Nanobody design against a Pachyviridae DNA-binding helix-turn-helix protein

Target sequence: MAQTYIDHTETEQEIIMQFADYVSERMQNLGITQGFISRETGISQGDISKIIRGLKRPSIVTASRILKAINSEINFNAKR

Starting nanobody, numbered sequentially along the chain: EVQLVESGGGLVQAGGSLRLSCVASGITIGTNLMAWYRQPPGNERDWVATIWDDFTNYADSVKGRFTVSRDNAKNTLYLQMNSLEPEDTATYYCWDLKHNIWGQGTLVTVSS

The two are predicted to dock like this:
Amino acid sequence: MAQTYIDHTETEQEIIMQFADYVSERMQNLGITQGFISRETGISQGDISKIIRGLKRPSIVTASRILKAINSEINFNAKR
Amino acid sequence: EVQLVESGGGLVQAGGSLRLSCVASGITIGTNLMAWYRQPPGNERDWVATIWDDFTNYADSVKGRFTVSRDNAKNTLYLQMNSLEPEDTATYYCWDLKHNIWGQGTLVTVSS
């Protein structure tokens, strides 16, 4: 029986969904489609669909390219 | 200096029409992604319409009544608003994605 309740596994899916939700909200706020993001980034629309639905984990480079297309960026903040 | 300036707002009776203009200076709007937003009195700014290349998209509340377009020779973005309703009363803003700049807004008031 696989271990299914490890804390970091839940954290990974939560982060994937946070990104997906953020991109979806930006798309709604900008009135753009997955096709626009695909054209701007060169990423296939199928991959964008999976990423936006939380079905595929983007690399940090892929995430950055998507964010740039929606006038957003990744920021790193140190905790105190 | 890059500027977007909206005009064409005013008072109109319900069922009427207005055409808003957004003139850009300091940039060429070309095929850039540009959008119209509106802020009803005392409310948040809401998305209305977007244009990029030859594609357009509209909020459900304005589909069939509003048309976004642009004239590159005049470096101007337009919003044609037909069948206006009192709920369309707002300050309307244009926005340019590439430069992340907003206009100052033009007030549209629709009376019943």
């Amino acid at each position: 029986m696989a271990q299914t309740y490890i804390d970091h596994t839940e954290t990974e899916q939560e982060i994937i969904m946070q990104f997906a939700d953020y991109v979806s909200e930006r798309m709604q706020n900008l009135g753009i489609t997955q096709g626009f993001i695909s054209r701007e980034t060169g990423i296939s629309q199928g991959d964008i669909s999976k990423i936006i639905r939380g079905l595929k984990r983007p690399s940090i480079v892929t995430a950055s390219r998507i964010l740039k297309a929606i006038n957003s960026e990744i920021n790193f903040n140190a905790k105190r | 200096e890059v500027q977007l300036v909206e005009s064409g707002g005013g008072l109109v009776q319900a069922g009427g029409s207005l055409r808003l203009s957004c003139v850009a200076s300091g940039i060429t709007i070309g095929t850039n992604l540009m959008a119209w937003y509106r802020q009803p009195p005392g409310n948040e700014r809401d998305w209305v319409a977007t244009i990029w290349d030859d594609f357009t998209n509209y909020a459900d509340s304005v589909k069939g009544r509003f048309t976004v377009s642009r004239d590159n020779a005049k470096n101007t973005l337009y919003l044609q608003m037909n069948s206006l309703e009192p709920e369309d009363t707002a300050t309307y803003y244009c926005w340019d994605l590439k430069h992340n700049i907003w206009g100052q807004g033009t007030l549209v008031t629709v009376s019943s």

All structures and binding effects here are model predictions, and experiments might show something different.

1. N100P, in the nanobody's CDR3, raised predicted affinity. Like the asparagine before it, the proline only grazed target N71, but nearby binder L97 gained packing against target L30. Proline restricts the backbone, so it may have helped by settling the loop in a useful shape. This mutant became the baseline.

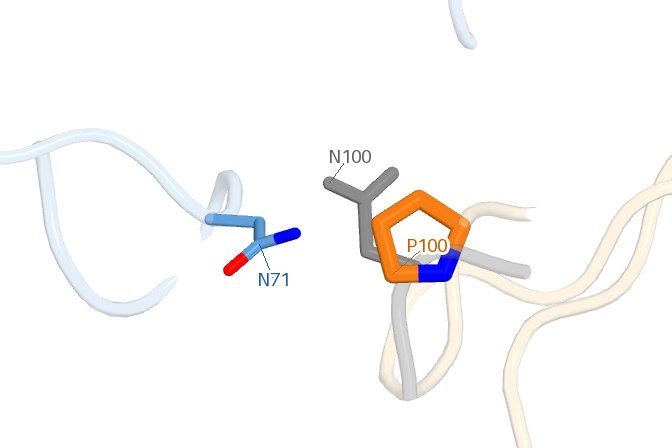
N100P beside target N71, with the old side chain gray, the new one orange and target residues blue, as in all the close-ups. Dashes in these pictures mark polar contacts in a single prediction; some don't hold up in repeat predictions, and the text doesn't count them.

2. With L97P in CDR3, predicted affinity fell sharply, and no reliable complex was modelled. The leucine had packed against target L30 and N71, and its backbone had hydrogen-bonded to N71. Proline has a shorter reach and no backbone NH, and this baseline apparently could not accommodate the change. L97 stayed.

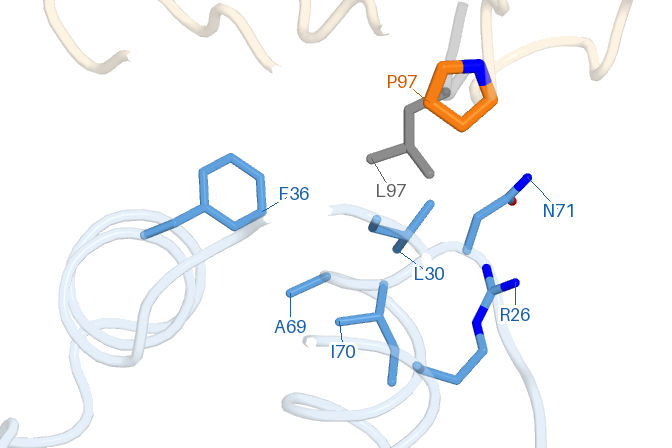
L97P overlaid on the earlier design's pose, with target R26, L30, F36, A69, I70 and N71.

3. Pairing L33F in CDR1 with L97R in CDR3 brought a large fall in predicted affinity. No convincing pose remained to inspect. Binder L33 had lain against target I32 and F36, where a rigid ring might crowd the fit, while arginine put a charge where L97 had met target L30. Either replacement could have been responsible, and neither was kept.

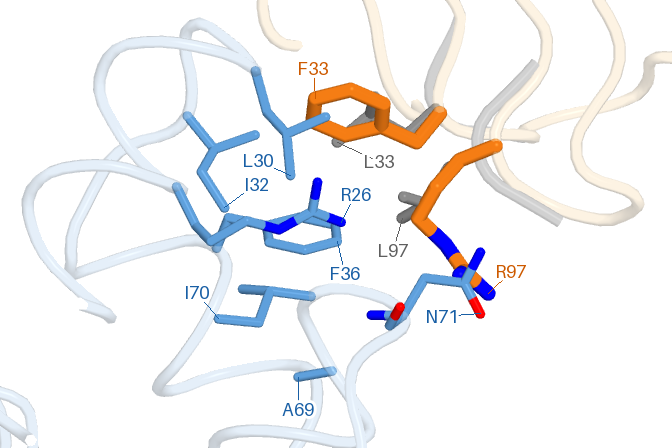
L33F and L97R overlaid on the earlier pose, with target R26, L30, I32, F36, A69, I70 and N71.

4. Predicted affinity dropped steeply for W52H in CDR2 combined with P100N in CDR3. The mutant could not be placed on the target with confidence. Binder W52 had covered target I32 and F36, a greasy surface less suited to the smaller, more polar histidine. P100N also undid the first gain, but the starting design had docked with N100, which put more suspicion on W52H. The baseline was unchanged.

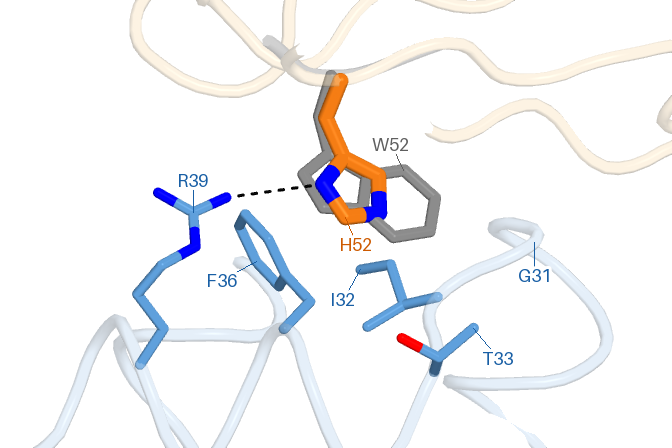
W52H near target G31, I32, T33, F36 and R39.

5. F55Y in CDR2, together with L97P, raised predicted affinity. Binder F55 had rested on target R39, whereas the tyrosine packed on I32 and F36 and hydrogen-bonded to the backbone of G31 and T33. P97 kept the contact with target L30 but lost those with N71. The interface also rearranged: binder L33 moved from target I32 and F36 to L30 and N71, binder W52 gained target A69, and binder T50 stopped packing on target G31.

   This mutant differed from mutant 2 only by the tyrosine's hydroxyl, so F55Y appeared to support an arrangement in which proline was acceptable at 97. Both replacements entered the baseline.

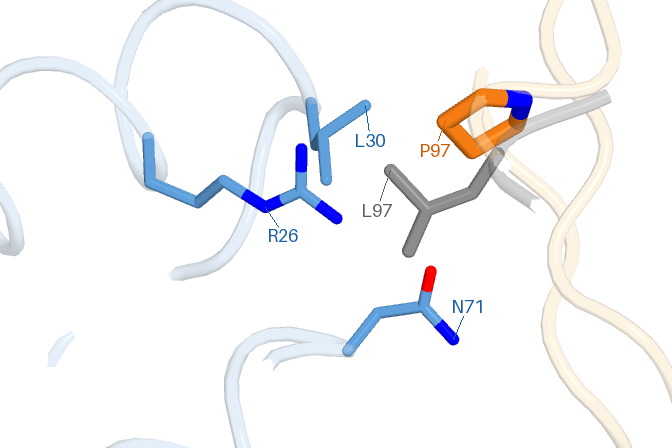
L97P with the old binder overlaid on the new pose, near target R26, L30 and N71.

6. Y55D caused predicted affinity to fall a long way and left no trustworthy pose. Aspartate could not reproduce the tyrosine's ring packing on target I32 and F36, and was probably too short to reach the same backbone groups of G31 and T33. A charge beside that hydrophobic patch would also be costly to shield from water. Y55 was retained.

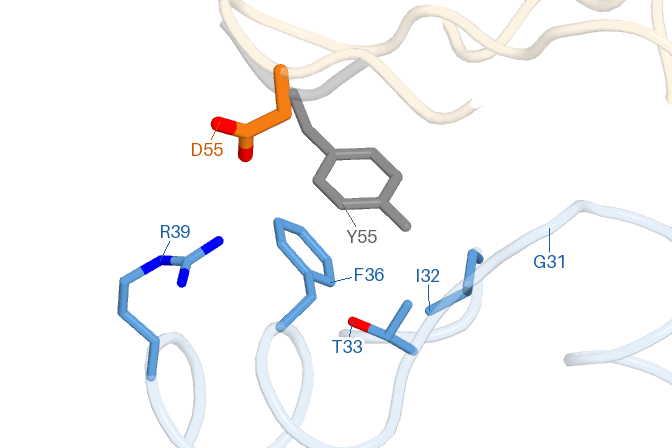
Y55D overlaid on the earlier pose, with target G31, I32, T33, F36 and R39.

7. On its own, W52H lowered predicted affinity greatly. The binding mode became uncertain, as in mutant 4, but this time no second replacement shared the blame. In this baseline, binder W52 spanned target I32, F36, A69, I70 and N71. Histidine is aromatic too, so its smaller area and greater polarity were the likely problems. The tryptophan stayed.

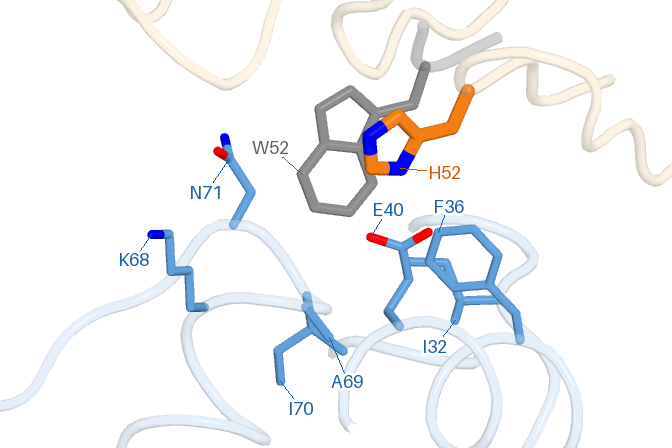
W52H among target I32, F36, E40, K68, A69, I70 and N71.

8. A large fall in predicted affinity followed L33S in CDR1. Binder L33 had packed against target L30 and N71, and with serine there was no dependable docked structure. Trading a branched hydrocarbon for a small hydroxyl-bearing side chain probably left target L30 poorly covered. The replacement was discarded.

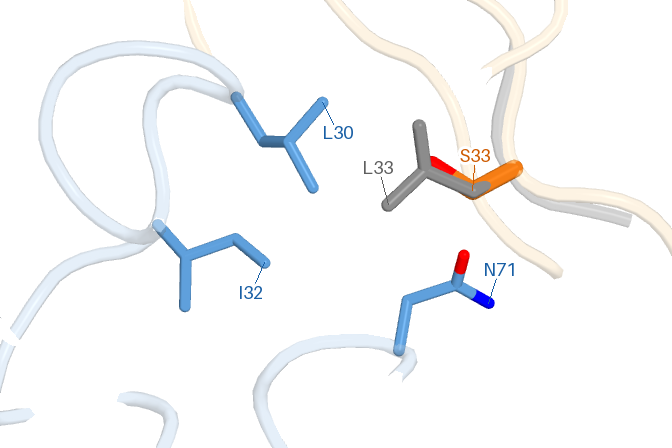
L33S overlaid on the earlier pose, with target L30, I32 and N71.

9. T50I and Y55N, both in CDR2, sent predicted affinity far below the baseline. No credible pose emerged. Isoleucine lacked the hydroxyl with which binder T50 presumably bonded to the backbone of target L30, and asparagine lacked the ring that Y55 had laid on target I32 and F36. Each removed something plausibly useful, so the loss could not be assigned to either. Both were dropped.

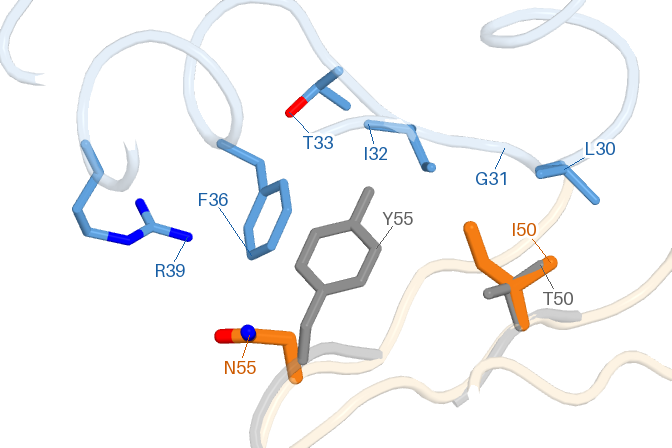
T50I and Y55N overlaid on the earlier pose, with target L30, G31, I32, T33, F36 and R39.

10. Predicted affinity fell heavily with N57K in CDR2, and the complex could no longer be modelled reliably. Binder N57 had hydrogen-bonded to the backbone of target G31. Lysine can donate hydrogen bonds as well, but its charged tip sits on a long, flexible chain that probably suited this close approach poorly. N57 remained.

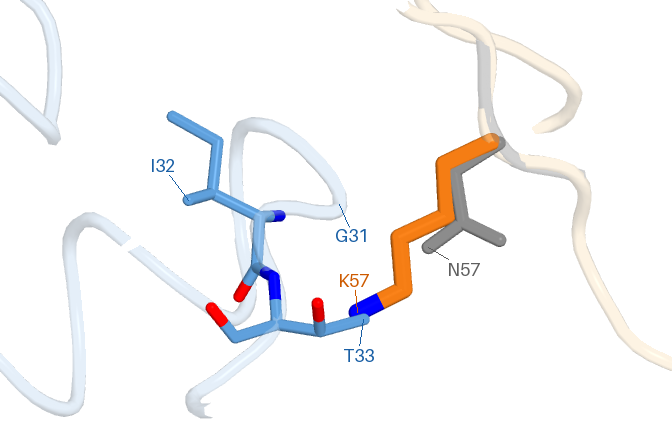
N57K overlaid on the earlier pose, with target G31, I32 and T33.

11. The mutant carrying Y55E and P97H also showed a steep fall in predicted affinity. Its placement was too uncertain to read contacts from. Glutamate removed the ring from target I32 and F36, as aspartate had in mutant 6, while histidine replaced the proline that touched target L30. The precedent made Y55E a reasonable suspect but did not clear P97H. The baseline held.

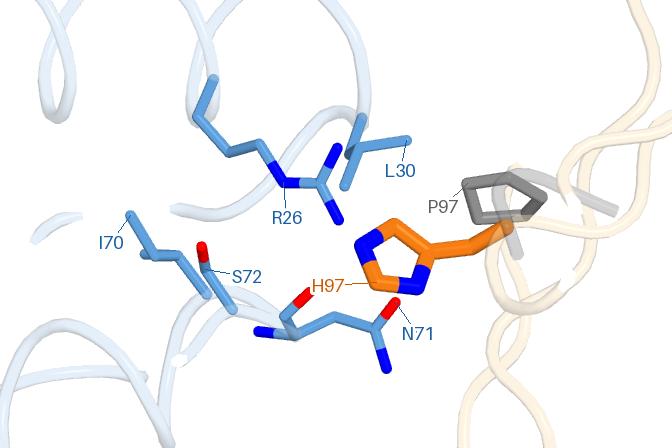
P97H overlaid on the earlier pose, with target R26, L30, I70, N71 and S72.

12. With Y55W and P97G, predicted affinity rose. The tryptophan kept the packing on target I32 and F36 but gave up the tyrosine's hydrogen bonds to G31 and T33, so those bonds were dispensable in this combination. Glycine lost the proline's contact with target L30 and formed a backbone hydrogen bond to target R26. A broader ring and a more flexible CDR3 could each have helped, and their contributions were not separated. The pair was carried forward as the new baseline.

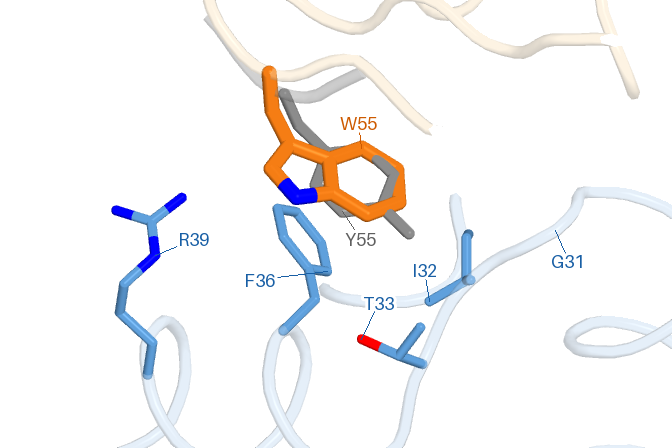
Y55W beside target G31, I32, T33, F36 and R39.

13. Combining L33M with N57D lowered predicted affinity drastically, leaving no well-defined complex. Methionine preserved the hydrophobic character of binder L33, which had packed on target L30 and N71, though not its branched shape. Aspartate lacks asparagine's side-chain NH2 and so could not donate a hydrogen bond to the backbone carbonyl of target G31. Chemistry pointed more toward N57D, but the pair could not prove it. Neither was adopted.

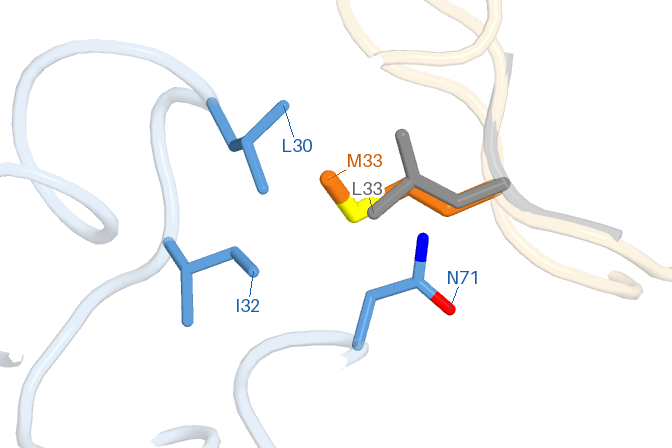
L33M overlaid on the earlier pose, with target L30, I32 and N71.

14. T50S made predicted affinity fall. Serine preserved the hydrogen bond to the backbone of target L30, but binder W95 in CDR3 lost its packing on L30, while framework W47 gained a contact with target N29. Threonine's extra methyl group may have helped hold the surrounding side chains in place, since the hydrogen bond alone did not match the baseline. T50 was kept.

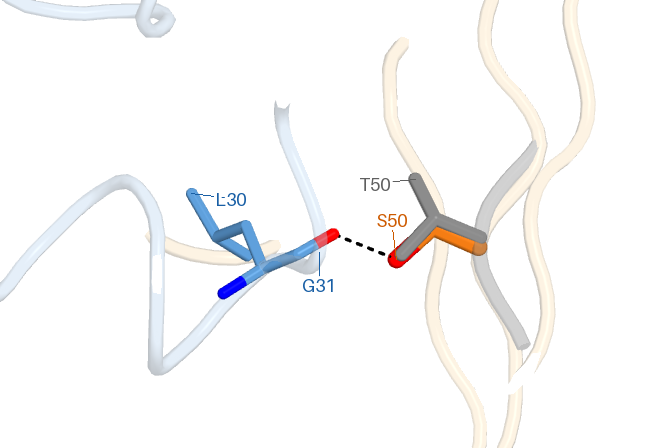
T50S next to target L30 and G31.

15. For W52V with N57S, the fall in predicted affinity was large. Valine touched only target F36, giving up the tryptophan's contacts with I32, A69, I70 and N71. Serine still hydrogen-bonded to the backbone of target G31, and binder W47 picked up target N29. The lost packing was the likelier cause, suggesting that a small hydrophobic residue was not enough at 52, although N57S was not tested alone. The baseline stood.

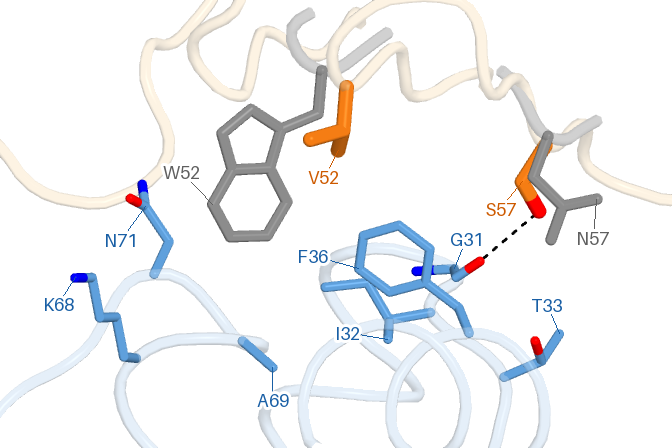
W52V and N57S with target G31, I32, T33, F36, K68, A69 and N71.

16. W52N likewise cut predicted affinity severely. Asparagine, like valine, retained contact only with target F36. Binder L33, W47 and K98 gained packing on target I32, N29 and N71 respectively, but this did not compensate. Taken with histidine and valine, the result suggested that the site needed the broad face of tryptophan, which stayed.

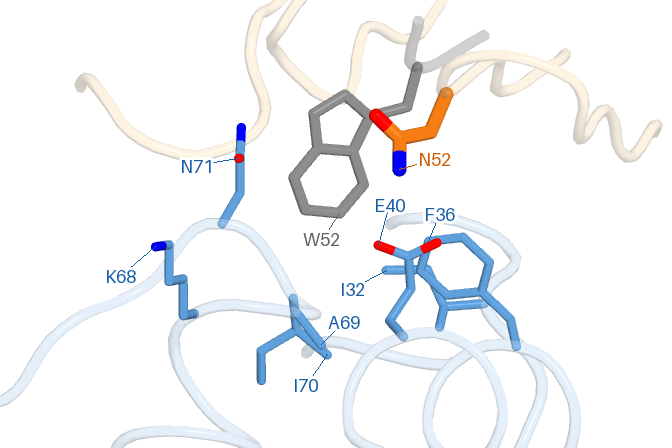
W52N among target I32, F36, E40, K68, A69, I70 and N71.

17. Predicted affinity fell when L33M was paired with G97E. Methionine kept the leucine's contacts with target L30 and N71. Glutamate exchanged the glycine's backbone hydrogen bond for a salt bridge with target R26 and a hydrogen bond to N71. Meanwhile, binder W52 lost target I32, and binder W47 gained N29. The new polar contacts may not have repaid the lost packing and the cost of shedding water, but neither replacement was isolated, and neither was kept. That M33 docked here added to the suspicion of N57D in mutant 13.

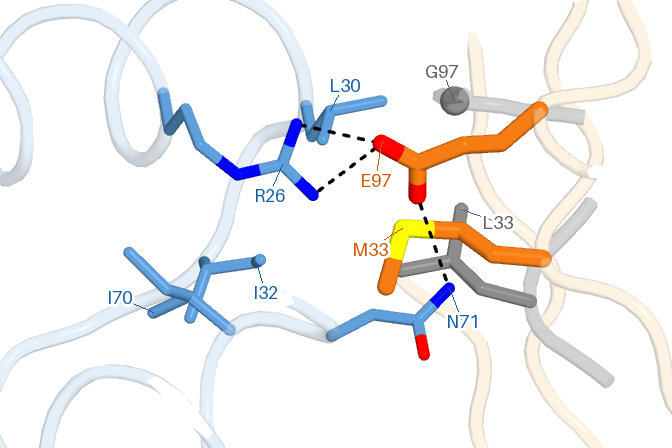
L33M and G97E with target R26, L30, I32, I70 and N71.

The best design overall was mutant 12, which differed from the start by F55W, L97G and N100P. Its predicted affinity was far higher than the starting design's, and its interface was modelled with moderate confidence.

Final sequence: EVQLVESGGGLVQAGGSLRLSCVASGITIGTNLMAWYRQPPGNERDWVATIWDDWTNYADSVKGRFTVSRDNAKNTLYLQMNSLEPEDTATYYCWDGKHPIWGQGTLVTVSS

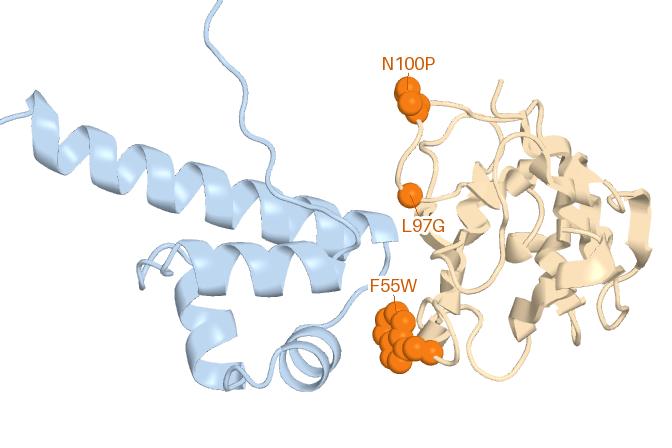
The whole final complex, with the target pale blue, the binder pale orange and the side chains that differ from the start as orange spheres.

The predictions favored a binder that covered the target's hydrophobic I32 and F36 with large aromatic side chains. Binder W52 did this while also reaching target A69, I70 and N71, and every smaller residue tried there came with a large fall in predicted affinity. Position 55 did best with tyrosine or tryptophan, whereas mutants with aspartate, glutamate or asparagine there had no reliable pose. Target L30 was covered by binder L33, W47 and W95, and leucine remained the preferred residue at 33, with serine a choice to avoid.

The predictions also favored neutral hydrogen-bonding partners for the exposed backbone of target N29, L30 and G31. Binder Y37 served N29, W47 and T50 served L30, and N57 served G31. Threonine was preferred to serine at 50, and both mutants with a charge at 57 fared poorly.

In CDR3, the favored combination was proline at 100 and glycine at 97, whose backbone bonded to target R26. Position 97 depended on the rest of the design, and a mutant that gained a salt bridge there still had lower predicted affinity. Overall, the predictions favored preserving the aromatic packing and backbone hydrogen bonds over adding charged contacts.